# A nanobody against ribosomal protein bL21

The target was the bacterial large ribosomal subunit protein bL21.

Target sequence: MFAIIKTGGKQYRAEAGVKLRVEKLEAEPGATVEFDALMLGGEQVVVGAPFVAGAKVVAEVVGHGKGKKVRVAKFKAKVHYRRNRGHRQPYTDILVKEIRA

Starting nanobody, numbered sequentially along the chain: QVQLQESGGGLVQPGGSLRLSCAASGFTFSDYSMSWVRQAPGEGREWVSSITDDDAIRYYADSVKGRFTIARDNVKNTLYLLMDSLKSDDTAVYYCARNSKYDYHEYDSWGQGTQVTVSS

Folding the sequences together gives this model.
Amino acid sequence: MFAIIKTGGKQYRAEAGVKLRVEKLEAEPGATVEFDALMLGGEQVVVGAPFVAGAKVVAEVVGHGKGKKVRVAKFKAKVHYRRNRGHRQPYTDILVKEIRA
Amino acid sequence: QVQLQESGGGLVQPGGSLRLSCAASGFTFSDYSMSWVRQAPGEGREWVSSITDDDAIRYYADSVKGRFTIARDNVKNTLYLLMDSLKSDDTAVYYCARNSKYDYHEYDSWGQGTQVTVSS
Repeated sequence: MFAIIKTGGKQYRAEAGVKLRVEKLEAEPGATVEFDALMLGGEQVVVGAPFVAGAKVVAEVVGHGKGKKVRVAKFKAKVHYRRNRGHRQPYTDILVKEIRA
Repeated sequence: QVQLQESGGGLVQPGGSLRLSCAASGFTFSDYSMSWVRQAPGEGREWVSSITDDDAIRYYADSVKGRFTIARDNVKNTLYLLMDSLKSDDTAVYYCARNSKYDYHEYDSWGQGTQVTVSS
């Protein structure tokens, strides 16, 4: 059984025991995060309006980080090549503990 | 003017339960994430739980997970904290706080607090 959750404007497929890398959450490592589910899937499918009533995804915050520095190149890239200009997308790793239906 | 008013605190025995309420006014409640923060005597403030503006995501500190439940009613402009299996370590003043829209770890408005005392 899996659930679809939405956080940070993006949707994720959650399953018990699976680690997800999501847009940064404002919670410390070890904190518990509980999501409402947009959808439950598997042997039966339940679609929410917008959320499936009573369905919850319980996860634990594992840690935070930033993605690899994304190098911004422009036509005049040599002038800007040595500048430490990067776009690092903050993220949070969560461990899905259970899906309650 | 933003106003947050907590209620529901009191004296309870270990293992008991309480429900805290926080009445919000002076702003569009459904636009803001909300938090509970507590402070035990002589200690710093400790974050307890937060809930997103749309009630889709709830956060709990490790010290309260499985025992406390945060909820909100965006029609009544009220934040709740249902506390079960209370322990002496839960004794504190509990504050309702509005999270900043720009930094979830910043709080831009606070209530006056409600005392919770768990006596053994």

All structures and binding outcomes described here were computed rather than measured.

## CDR2 and the target strand around Glu34

The first candidate, Arg58His in the nanobody's CDR2, ranked far worse than the starting design. Arg58 had lain against target Glu34, shared a backbone hydrogen bond with it, and formed salt bridges to both Glu34 and Asp36. The histidine variant could not be placed reliably, perhaps because a shorter, mostly neutral side chain could not serve the two carboxylates.

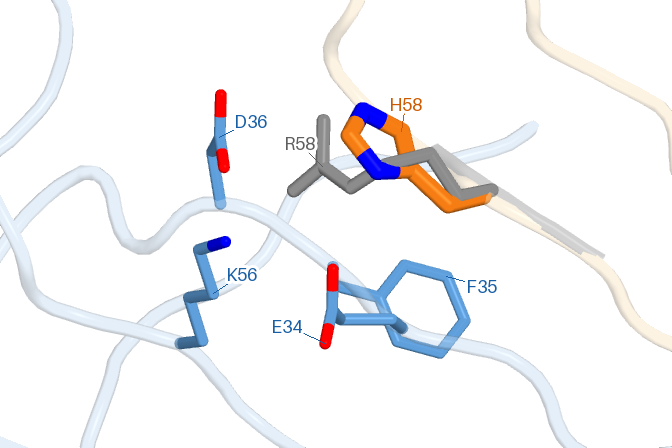
Arg58His overlaid on the earlier pose, with the old side chain in gray, the new one in orange, and target Glu34, Phe35, Asp36 and Lys56 in blue. In every panel, a dashed line is a polar contact in that particular model; the description keeps to bonds found in a majority of the models.

With Asp55Lys, predicted affinity was much higher, and this candidate became the current lead. Both the old and the new CDR2 residue only grazed target Asp36, although framework Tyr60 gained a contact with target Glu34. Removing a negative charge near an acidic part of the target may have relieved repulsion.

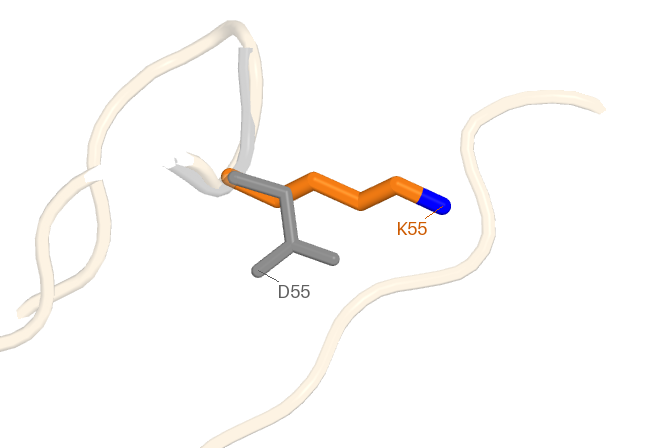
Asp55Lys, with no target residue near enough to be drawn.

Ile57Pro was predicted to be strongly deleterious. In the current lead, Ile57 rested against target Thr7 and Phe35; with proline, no dependable binding mode emerged. Both neighbours of residue 57 made backbone hydrogen bonds to the target, and the constrained proline ring plausibly distorted that pairing.

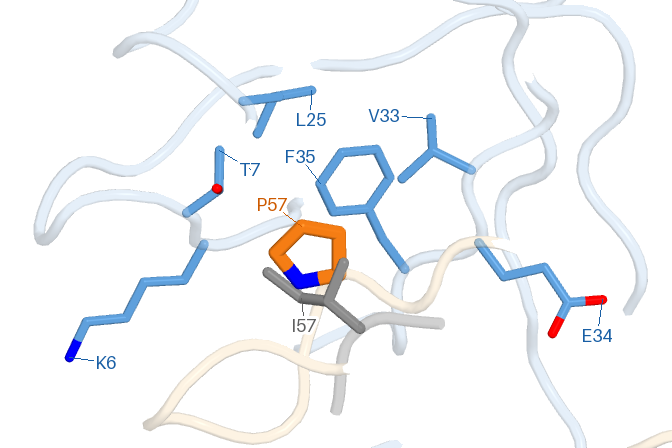
Ile57Pro among target residues including Thr7, Val33 and Phe35.

Ala56Leu ranked far below the current lead. Ala56 had touched target Phe51 while its backbone hydrogen-bonded to that of target Asp36. The modelled leucine complex was uncertain, which suggested little room for a bulky side chain where the two backbones met.

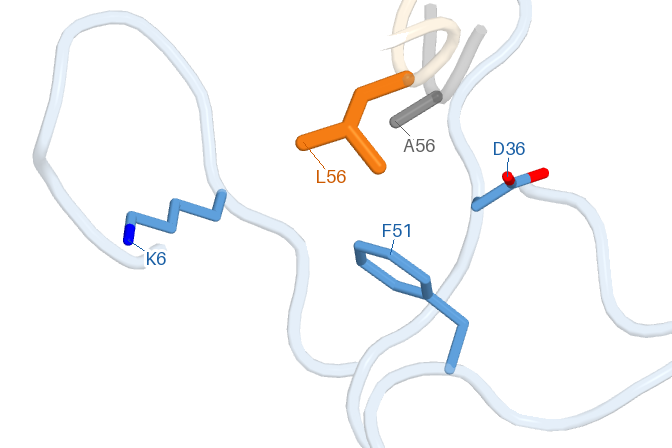
Ala56Leu beside target Lys6, Asp36 and Phe51.

The double replacement Ile57Val/His105Tyr gave much lower predicted affinity. Ile57 had contacted target Thr7 and Phe35, and His105, in CDR3, had leaned on target Glu26, but the variant had no trustworthy pose for comparison. Valine may have filled its site less well, or tyrosine may have crowded the target loop; the two effects could not be separated.

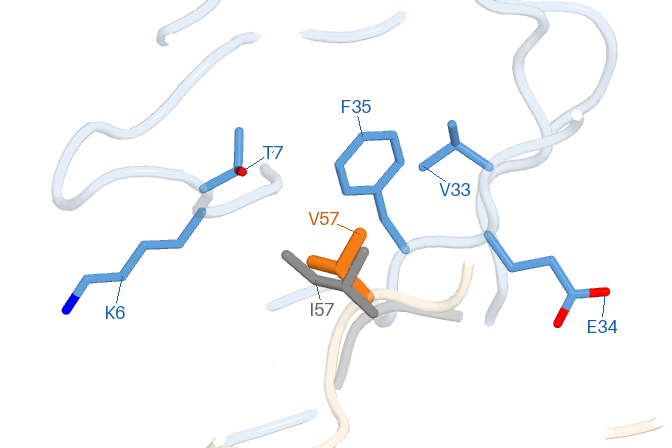
Ile57Val, from Ile57Val/His105Tyr, with target residues including Thr7 and Phe35.

Arg58Lys ranked far worse than the current lead. Lysine retained the positive charge that arginine had offered to target Glu34 and Asp36, yet it yielded no convincing complex. Charge alone therefore seemed insufficient. The broad guanidinium group of arginine donates hydrogen bonds in several directions, which probably suited it to bridging two acids.

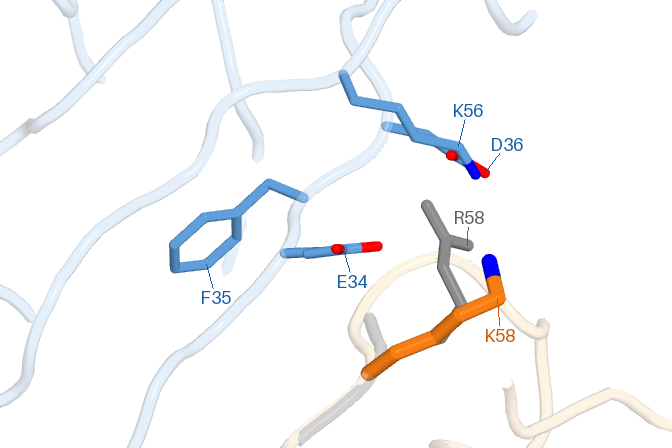
Arg58Lys with target Glu34, Phe35, Asp36 and Lys56.

## CDR3 at target Glu26

Predicted affinity was lower for Tyr104Phe. Either ring lay against target Glu26, so the contacts did not explain the cost of losing the hydroxyl group.

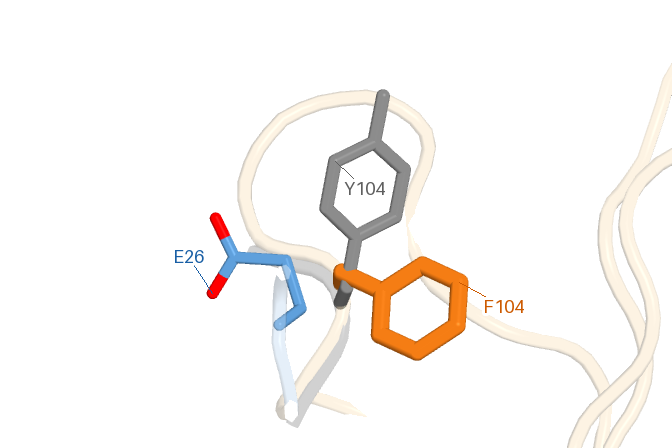
Tyr104Phe next to target Glu26.

## CDR2 near target Asp36 and Phe51

Ala56Val/Arg58Glu was predicted to be highly deleterious. It put a branched residue where alanine had met target Phe51, and an acid where arginine had paired with target Glu34 and Asp36. No reliable pose resulted. Charge repulsion and crowding were both plausible causes, but neither replacement was tested alone.

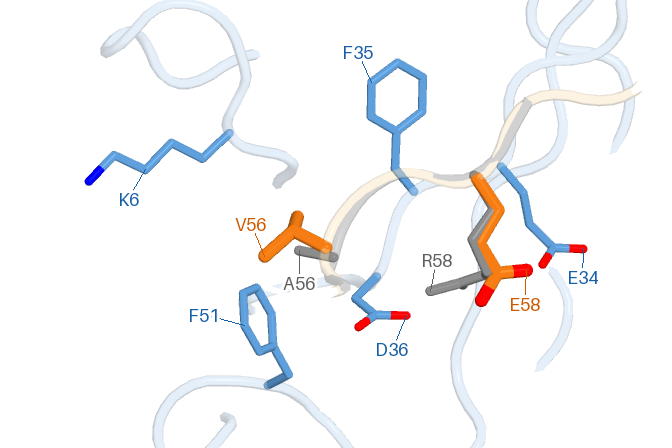
Ala56Val/Arg58Glu overlaid on the earlier pose, with target residues including Glu34, Asp36 and Phe51.

Lys55Ser was predicted to be neutral, and the current lead kept its lysine. Serine, like lysine, made only marginal contact with target Asp36. Because an uncharged residue did about as well, the earlier gain at this position probably came from removing aspartate rather than from adding a positive charge.

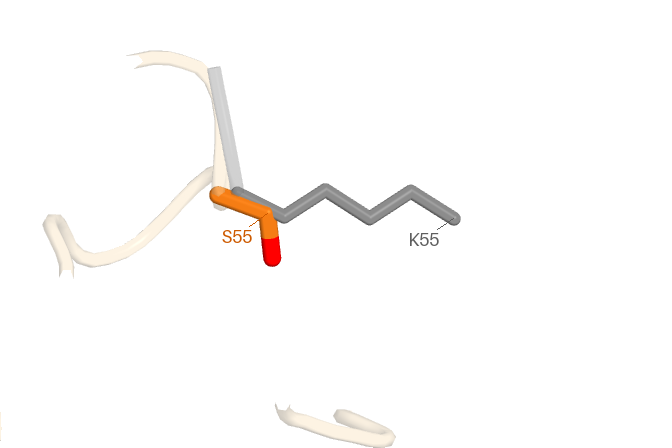
Lys55Ser, with no target residue close enough to appear.

For Ala56Gln, predicted affinity was far lower. Glutamine preserved both the backbone hydrogen bond to target Asp36 and the contact with target Phe51, but the nanobody's Ile57 lost touch with target Thr7. The longer side chain may have been accommodated at the expense of its neighbour's fit.

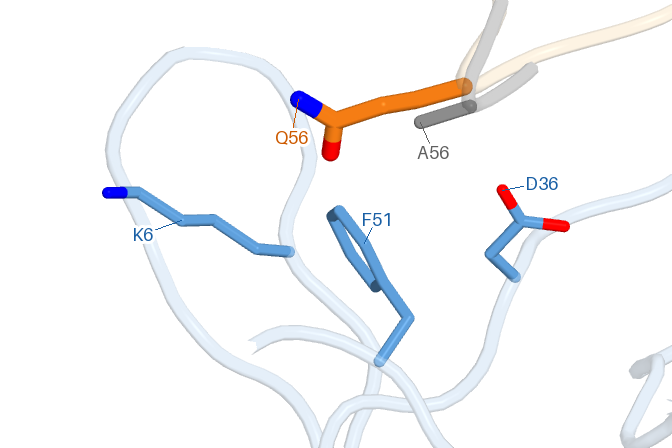
Ala56Gln with target Lys6, Asp36 and Phe51.

## Around the target loop at Glu26 and Ala27

The Tyr59His candidate ranked much worse than the current lead. Tyr59, in CDR2, had covered target Ala27 and Val33, whereas the histidine variant could not be positioned with confidence. A smaller, polar ring was presumably a poor partner for these two aliphatic side chains.

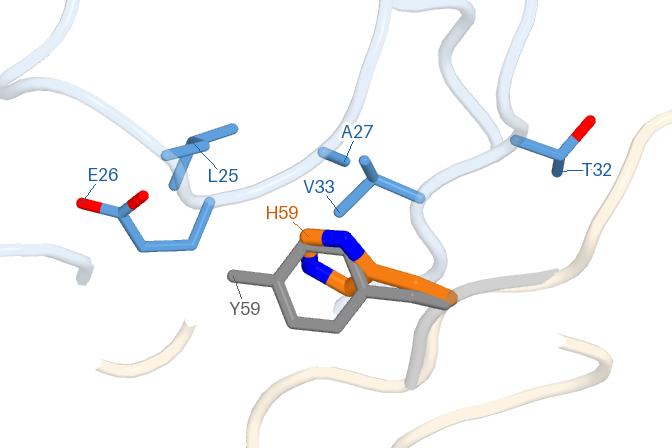
Tyr59His overlaid on the earlier pose, with target residues including Ala27 and Val33.

Tyr59Met was predicted to be beneficial and joined Lys55 in the current lead. Methionine kept the contacts with target Ala27 and Val33 and also reached Glu26. Elsewhere in the nanobody, framework Trp47 gained a contact with target Ala27, and Asn99 formed a hydrogen bond to target Glu26. A flexible, nonpolar chain may have followed this surface better than a rigid ring, letting nearby residues settle closer.

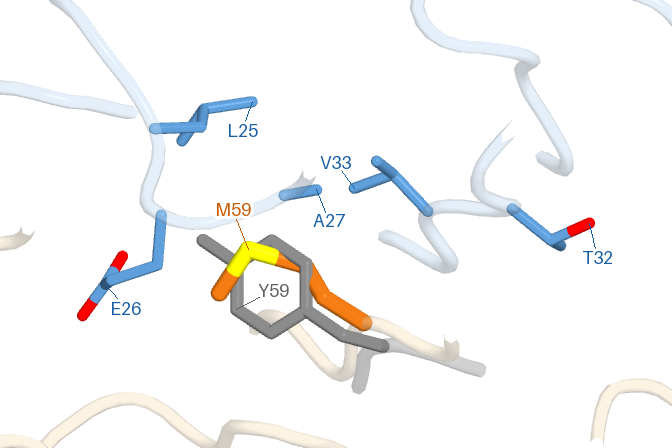
Tyr59Met with target Leu25, Glu26, Ala27, Thr32 and Val33.

Ser50Asp/Asp54Gly sharply lowered predicted affinity. The two CDR2 residues had been peripheral, with Ser50 just brushing target Glu26 and Asp54 just brushing target Phe51, yet the variant gave no credible complex. A new acid near Glu26 could have been repelled, or glycine could have loosened the loop, and the pair left the cause open.

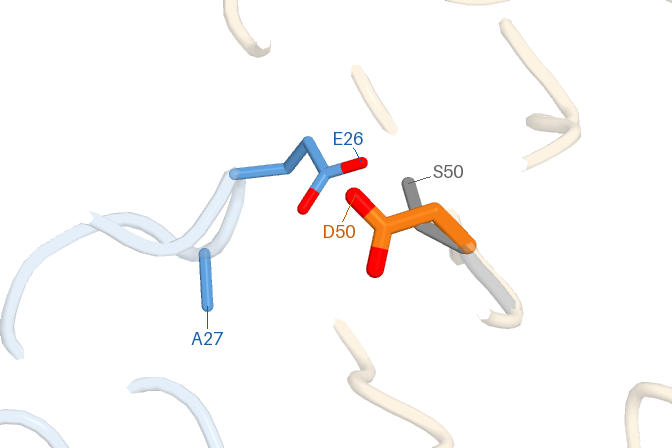
Ser50Asp, from Ser50Asp/Asp54Gly, overlaid on the earlier pose near target Glu26 and Ala27.

Tyr104Gly/His105Asn ranked better, and both CDR3 replacements passed into the current lead. Tyr104 had rested on target Glu26, while His105 had contacted target Lys24 and Glu26 and hydrogen-bonded to the backbone of Leu25. The new residues scarcely reached Glu26, and the hydrogen bond from nanobody Asn99 disappeared as well. These lost contacts did not account for the improvement, and neither replacement could be credited alone.

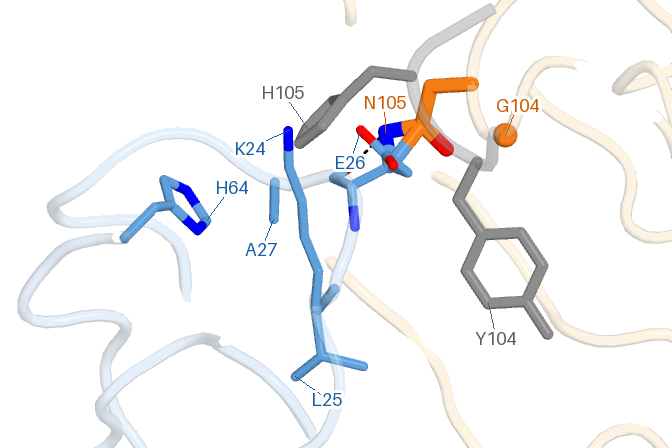
Tyr104Gly/His105Asn with target Lys24, Leu25, Glu26, Ala27 and His64.

## The backbone pairing at target Glu34 and Asp36

Arg58Tyr left predicted affinity far below that of the current lead. Tyrosine still lay against target Glu34 and kept the backbone hydrogen bond, but the salt bridges to Glu34 and Asp36 were gone. Taken with the histidine and lysine results, this suggested that the site called for both the charge and the shape of arginine.

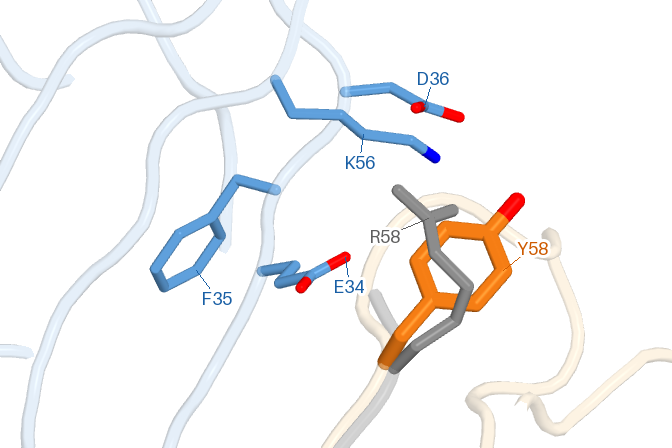
Arg58Tyr beside target Glu34, Phe35, Asp36 and Lys56.

Ala56Met/Asn105His ranked far worse. Methionine held the backbone hydrogen bond to target Asp36 and the contact with Phe51, but its packing shifted from Asp36 to target Leu38. His105 again met target Lys24 and Glu26 and hydrogen-bonded to the Glu26 backbone. That glutamate also gained a hydrogen bond from nanobody Ser33 and a contact with Met59. The added contacts did not explain the decline. Bulk at position 56 was a reasonable suspect, given the leucine and glutamine results, although the histidine may have contributed.

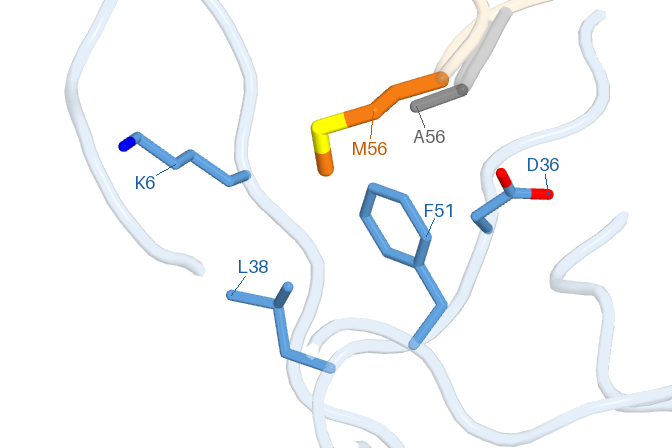
Ala56Met, from Ala56Met/Asn105His, with target Lys6, Asp36, Leu38 and Phe51.

## The interface as a whole

The best design carried Asp55Lys/Tyr59Met/Tyr104Gly/His105Asn. It ranked far better than the starting nanobody, and its interface was predicted with confidence.

Its sequence: QVQLQESGGGLVQPGGSLRLSCAASGFTFSDYSMSWVRQAPGEGREWVSSITDDKAIRMYADSVKGRFTIARDNVKNTLYLLMDSLKSDDTAVYYCARNSKYDGNEYDSWGQGTQVTVSS

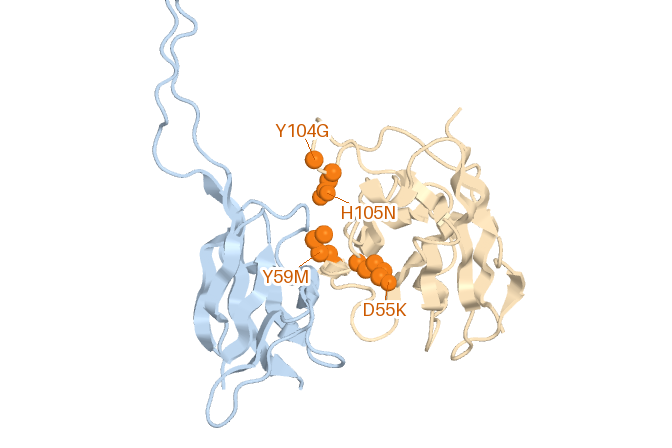
The whole final complex, with the target in pale blue, the nanobody in pale orange, and side chains that differ from the start as orange spheres.

The predictions favored a binder that laid CDR2 and the adjoining framework along a target strand, with backbone hydrogen bonds from Ala56, Arg58 and Tyr60 to target Asp36, Glu34 and Thr32, respectively. Framework Trp47 added packing against target Ala27 and Ala31, and Lys65 against Thr32, though no framework residue was varied.

Among the binder's side chains, they favored a small alanine at 56 beside target Phe51, isoleucine at 57 against target Thr7 and Phe35, arginine at 58 to bridge the two acids, and a flexible, nonpolar methionine at 59 over target Ala27 and Val33. Position 55 accepted lysine or serine in preference to aspartate. In CDR3, Gly104 with Asn105 was preferred despite making less contact.

The predictions disfavored larger residues at 56, proline at 57, every tested substitute for Arg58, histidine at 59 and phenylalanine at 104. More tentatively, they argued against placing acidic side chains near target Glu26, Glu34 and Asp36.